# Mutating a minibinder against bacteriohemerythrin

The target is bacteriohemerythrin from Rhodocyclales.

Target sequence: MSTDLFHWTDEFSIGLQEIDEQHKELVELLNQLHVAIKEHHGSTTSRQILDKLADYTRTHFAVEESLMRVSNYPEFATHKQNHEDLIAQVQALQDKLDSGQATITFELLHFLKVWLTRHINEADKRFGAYFVEAGGASKWSDHVEQAMKKRKWWWKFW

Starting binder sequence: GDSDDDDVLLTLEEFKRIVQEFMDSLDDDRREMFKKAVENPDDVSAADVFKAFARDGGNDDDEDVEIFVFLFVQFKQFKRQFKKKLKKKKKS

A model of the two together, with the target as the first chain:
Amino acid sequence: MSTDLFHWTDEFSIGLQEIDEQHKELVELLNQLHVAIKEHHGSTTSRQILDKLADYTRTHFAVEESLMRVSNYPEFATHKQNHEDLIAQVQALQDKLDSGQATITFELLHFLKVWLTRHINEADKRFGAYFVEAGGASKWSDHVEQAMKKRKWWWKFW
Amino acid sequence: GDSDDDDVLLTLEEFKRIVQEFMDSLDDDRREMFKKAVENPDDVSAADVFKAFARDGGNDDDEDVEIFVFLFVQFKQFKRQFKKKLKKKKKS
């Protein structure tokens, strides 16, 4: 079907295949939601897909934030704030859907597509470049070693 | 020997040592999870790894989960760089 809301292209790659594949899954979920609305699959089906999208988004952000924390990414706080802002907006929508005060619309899909496109091209690509540069040299091994020493320090008193 | 192959192998040996030290610090269940993921890395995503560890009672601040996810992503990224180097050798 040529009715996809969002077409993945290699221009969206951030240089990290694990994250690129998560971005592709987000795109697939957006396209599934688009089809459900367009073909009138009903509010229950559309809500189930939105909930899957929200859950996967939380997992995806947690993976990115884990990589940023361990690699000591300098822009981590700003990047995490952008994640939290989106999650709060999605949660507020889910609350309104539960109370009957909102419906799932094409305008929501457009918002999510625009947000994801900008976030990937502006914020995630900067992290991707950082991760590849930092992860290829001694910096990441020092960060991992420090984290493991922190855990072993706990054991010394017991 | 100072070939590019030696540099790749040395980097791989260092990575293996770090992974082994991390695995030795894990409990048996988490160690087995990491071994399974590394044995079949093309069948497992970092998201799958994260969800598996979160389901095992971890919380958002669990350093083991974060280190696990980081090392798994680095393992896959390193494997791709190694495969690319082998392809360049076959073409030359």

All structures and effects here come from comparing computed predictions, not from measurements.

1. Here's the takeaway for binder mutations A47I, E66D and Q74A: predicted binding improves over the starting design. In helix 3, A47 touches only target Y56, while the larger I47 also reaches target Q22, T59 and H60. In helix 4, D66 keeps the salt bridge to target R69 and adds a hydrogen bond to target S66, and position 74 trades target F131 for W140. Any of these may contribute. This design becomes the reference, the best so far, on which further mutations are made.

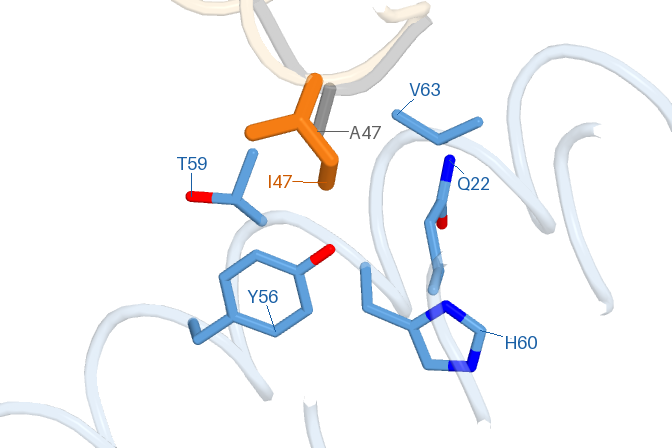
Binder mutation A47I, with the old side chain gray and the new one orange, beside target Q22, Y56, T59 and H60 in blue. The close-ups each come from a single predicted structure, whose polar contacts are dashed; a bond that most other predictions lack is treated as absent in the text.

2. The likely effect of T11I and F78L is that modelled binding gets stronger. In helix 1, I11 rests on target A137 as threonine did, perhaps suiting its methyl group better. In helix 4, L78 gives up most of phenylalanine's contact with target A137 and W140, while binder I18 gains target M148. The contacts do not clearly explain the gain. Both mutations join the reference.

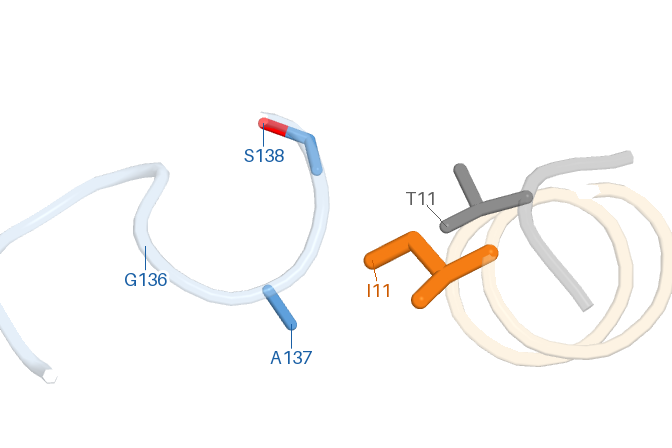
T11I beside target G136, A137 and S138.

3. With I18N and V73Y in place, the binder is predicted to bind far worse than the reference. Position 18 leaves target S141, V144, E145 and M148 for W155. Y73 keeps valine's partners, target E18 and L67, and adds L16 and F131, but the binder shifts and its S25 loses a hydrogen bond to target R151. The ring may be too large for the site. Neither mutation is kept.

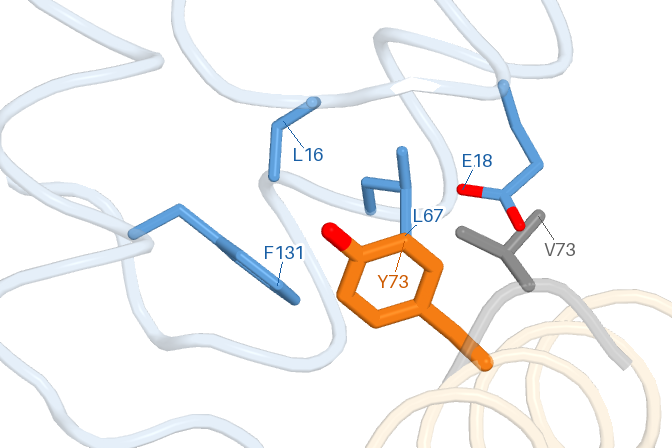
V73Y among target L16, E18, L67 and F131.

4. For I47Y, D60V, D66W and K76Y, expected affinity declines steeply from the reference. Y47 loses target H60, and loop position 60 loses a marginal contact. W66 lies against target S66 and R69 without aspartate's hydrogen bond or salt bridge, and Y76 gives up the salt bridge to target E18. Removing two charge pairs is a plausible cause. The reference stands.

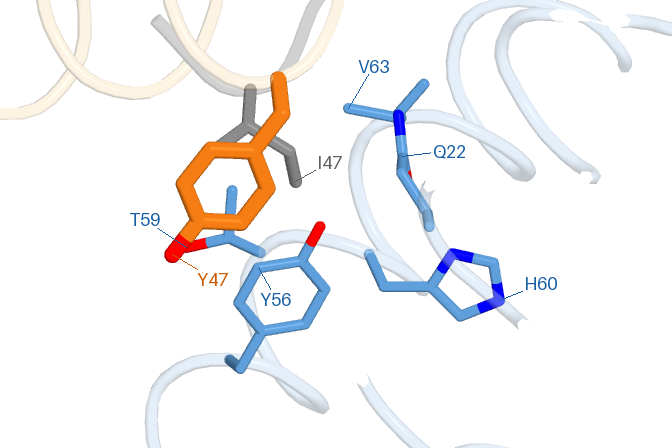
I47Y near target Q22, Y56, T59 and H60.

5. The computed binding verdict on I47Y, F70W, L71W and R80S: greatly worsened. Binder F70 sits in a largely hydrophobic patch of target L67, V70, S71, F131, W140 and V144. Tryptophan there hydrogen-bonds to target S71 but loses W140 and V144. Binder W71 also loses target V144, S80 drops the hydrogen bond to target Q17, and Y47 again misses target H60. The binder shifts, suggesting that the larger rings fit poorly. The design is discarded.

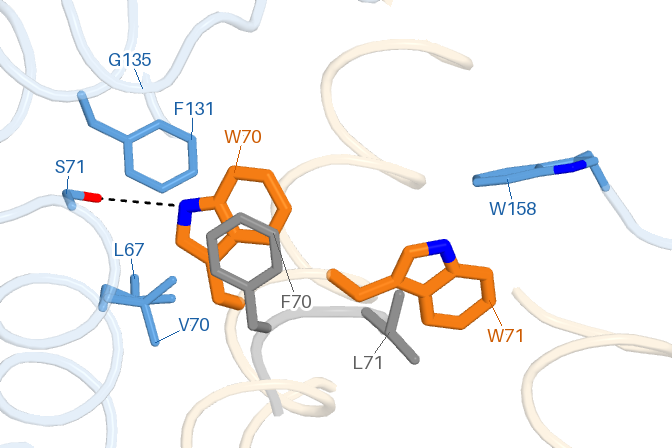
F70W and L71W near target L67, V70, S71 and F131, with the old binder laid onto the new pose.

6. The takeaway for R17H, A46L, V73W and Q77I is that predicted binding deteriorates sharply. H17 loses the salt bridge to target E145, while L46 preserves a backbone hydrogen bond to target E18. W73 leaves target E18 and L67 for F131, and I77 cannot make glutamine's hydrogen bonds to the target backbone at G15 and Q17. Bulk at 73 and lost anchoring at 77 may explain why the binder moves. Nothing is carried forward.

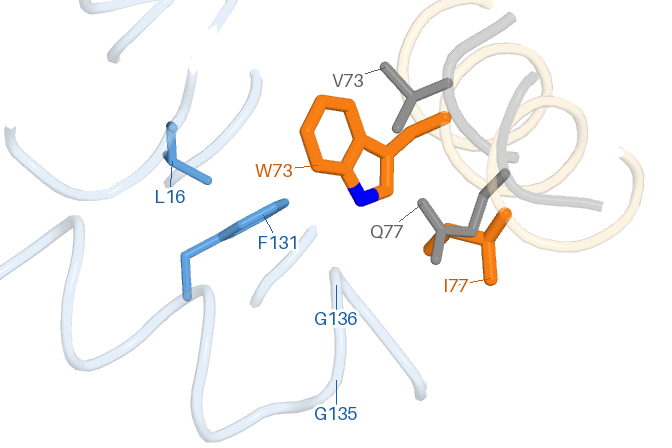
Q77I and V73W near target L16, F131 and G135, with the old binder superimposed on the new pose.

7. The likely effect of I47A, D60F, D64Y and I67V is much weaker modelled binding. A47 retreats to target Y56 alone, and V67 keeps target M148 but loses A147. Y64 exchanges a salt bridge with target R151 for contact with W153, while binder F60 finds no lasting partner. Shortening two hydrophobic side chains may loosen the fit, though neither change is tested alone. The reference is unchanged.

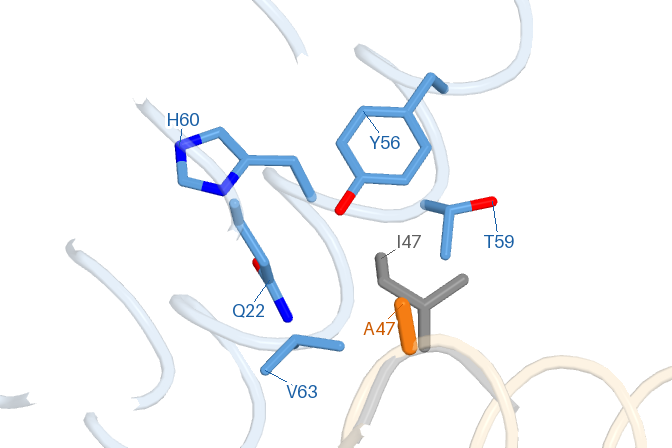
I47A facing target Q22, Y56, T59 and H60.

8. With I11N, S25T, P41S and R80Y in place, the binder is expected to bind about as well as the reference. N11 only grazes target A137, T25 retains the hydrogen bond to target R151, and loop position 41 stays off the interface. Y80 lies against target Q17 without arginine's hydrogen bond, suggesting that bond is dispensable. These mutations are not adopted.

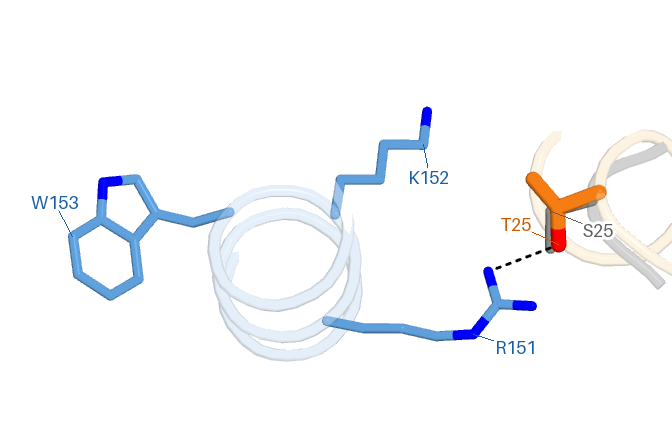
S25T beside target R151, K152 and W153.

9. For K76T and L78R, predicted affinity declines from the reference. Short, neutral T76 cannot replace lysine's salt bridge to target E18. R78 gains a hydrogen bond to the backbone of target G135 and firmer contact with W140. The lost charge pair may outweigh those gains, or arginine may carry its own cost. Both mutations are dropped.

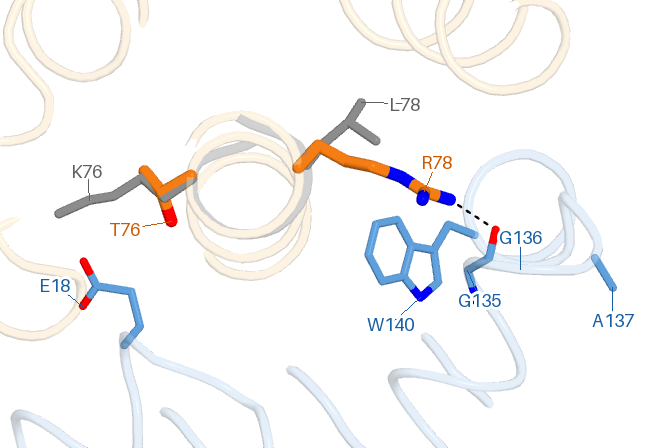
L78R and K76T with target E18, G135 and W140.

10. The computed binding verdict on D64G, V73T and R80V: about steady. G64 loses the salt bridge to target R151, and V80 touches target Q17 without a hydrogen bond, so neither interaction appears essential. T73, close to valine in shape, keeps target E18 and L67 and adds L16. Size seems to matter more than polarity here. The reference stays.

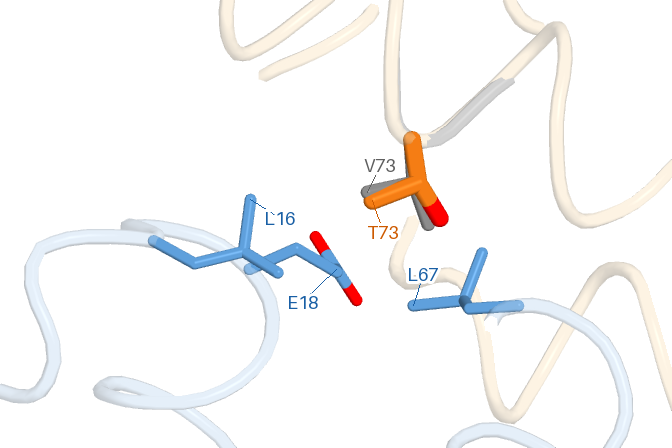
V73T among target L16, E18 and L67.

11. Here's the takeaway for L9E, F50R and D60P: predicted binding holds roughly steady. Neither E9 nor P60 makes a lasting target contact. In helix 3, R50 loses target T59 but still covers A62 and V63, perhaps because arginine's hydrocarbon stem partly substitutes for the ring. Binder K76 also gains a salt bridge to target E21. The reference is retained.

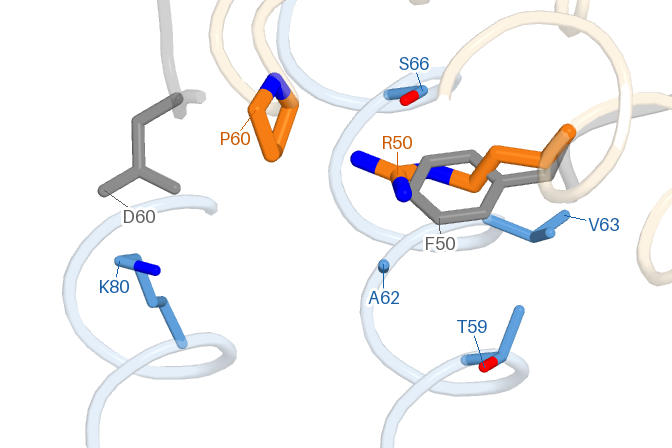
F50R and D60P with target T59, A62, V63 and S66.

12. The likely effect of F15L and S45L is that modelled binding gets weaker. In helix 1, F15 brushes target W140 and S141, whereas L15 has no consistent partner. Loop position 45 skims target E18 either way. Binder Q77 also loses target W140, but these small changes explain the result only weakly. The design is set aside.

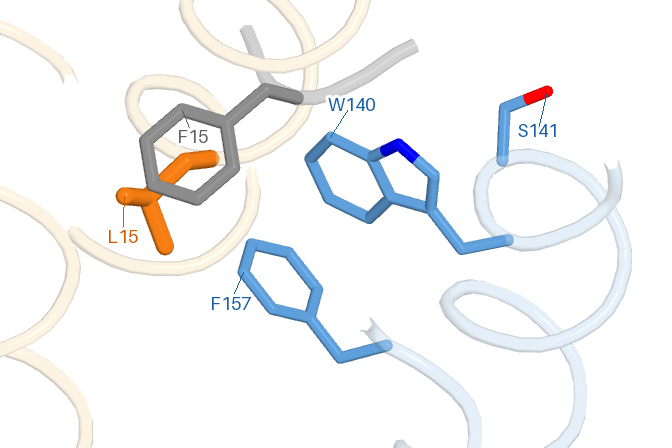
F15L near target W140, S141 and F157.

13. With E14D, F15I, I18S and S25T in place, all in helix 1, the binder is predicted to bind better. I15 settles against target W140 and S141, so its branch near the backbone may fit where leucine's shape does not. D14 remains peripheral, T25 keeps the hydrogen bond to target R151, and binder F22 gains contact with that arginine. The gain comes even though S18 surrenders most of isoleucine's packing and binder R17 loses its salt bridge to target E145. No single mutation can be credited, and all four enter the reference.

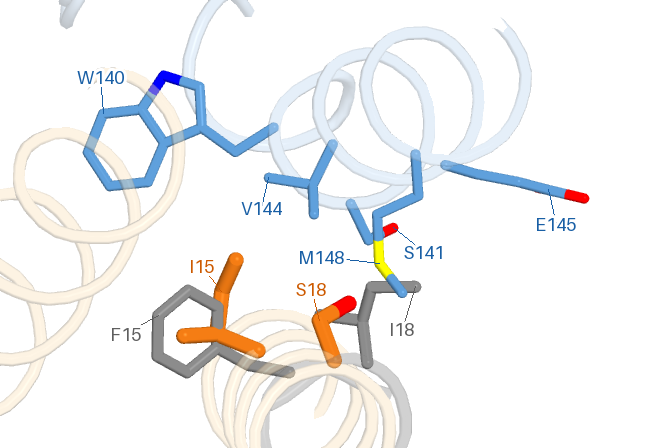
I18S and F15I facing target W140, S141, V144, E145 and M148.

14. For F22Y, F70R, F72I and K76L, expected affinity falls far below the reference. The binder cannot be placed reliably, so its new contacts are unknown. Beforehand, F22 rests on target M148 and R151, and binder F72 hardly meets the target. R70 would bring a charge into the hydrophobic patch, and L76 cannot form a salt bridge with target E18; either could be costly. The reference stands.

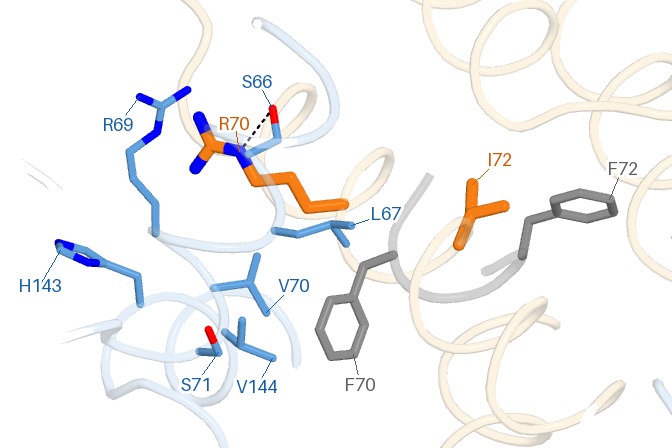
F70R and F72I with target L67, V70, S71 and V144.

15. The computed binding verdict on D64E, D66E and A74L: greatly worsened. The glutamates keep the salt bridges to target R151 and R69. E64 adds a hydrogen bond to target W153, while E66 loses the one to target S66. L74 touches target F131 as well as W140. Meanwhile, binder I11, I15 and F22 lose target S138, S141 and M148, respectively. Longer side chains on helix 4 may disturb the seating of helix 1, though the contacts hardly explain so large a drop. None is kept.

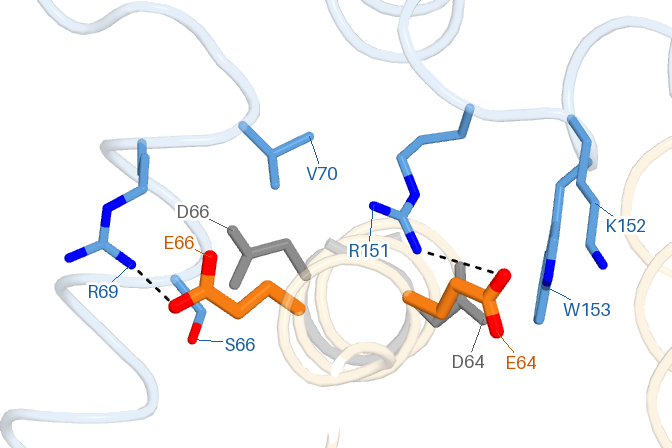
D66E and D64E near target S66, R69, R151 and W153.

Design 13 is the best overall and is predicted to bind far better than the start, with a confidently modelled interface. It carries T11I, E14D, F15I, I18S, S25T, A47I, E66D, Q74A and F78L.

Final binder sequence: GDSDDDDVLLILEDIKRSVQEFMDTLDDDRREMFKKAVENPDDVSAIDVFKAFARDGGNDDDEDVDIFVFLFVAFKQLKRQFKKKLKKKKKS

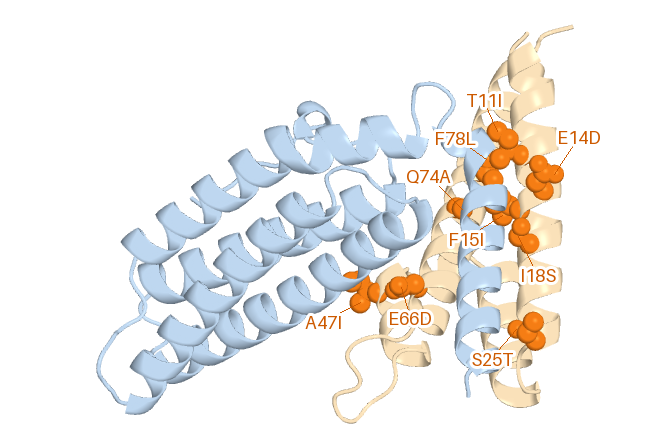
The final complex, with the target pale blue, the binder pale orange and side chains that differ from the start as orange spheres.

The predictions favor a closely fitted hydrophobic center bordered by polar contacts, although grouped mutations make each preference an inference. On binder helix 4, that means phenylalanine at 70 against target L67, V70, F131 and W140, isoleucine at 67, valine or threonine at 73, and a small residue at 74. Around these, they favor aspartate at 66 for target S66 and R69, lysine at 76 for target E18, and glutamine at 77 for the target backbone at G15 and Q17.

On the other helices, they favor isoleucine at 47 against target Y56 and T59, isoleucine at 15 against target W140, and a hydroxyl at 25 for target R151. Binder positions 50, 60, 64 and 80 appear more forgiving. The predictions argue against large rings at 47, 66, 71 or 73, tryptophan or arginine at 70, and removing the charge at 66 or 76.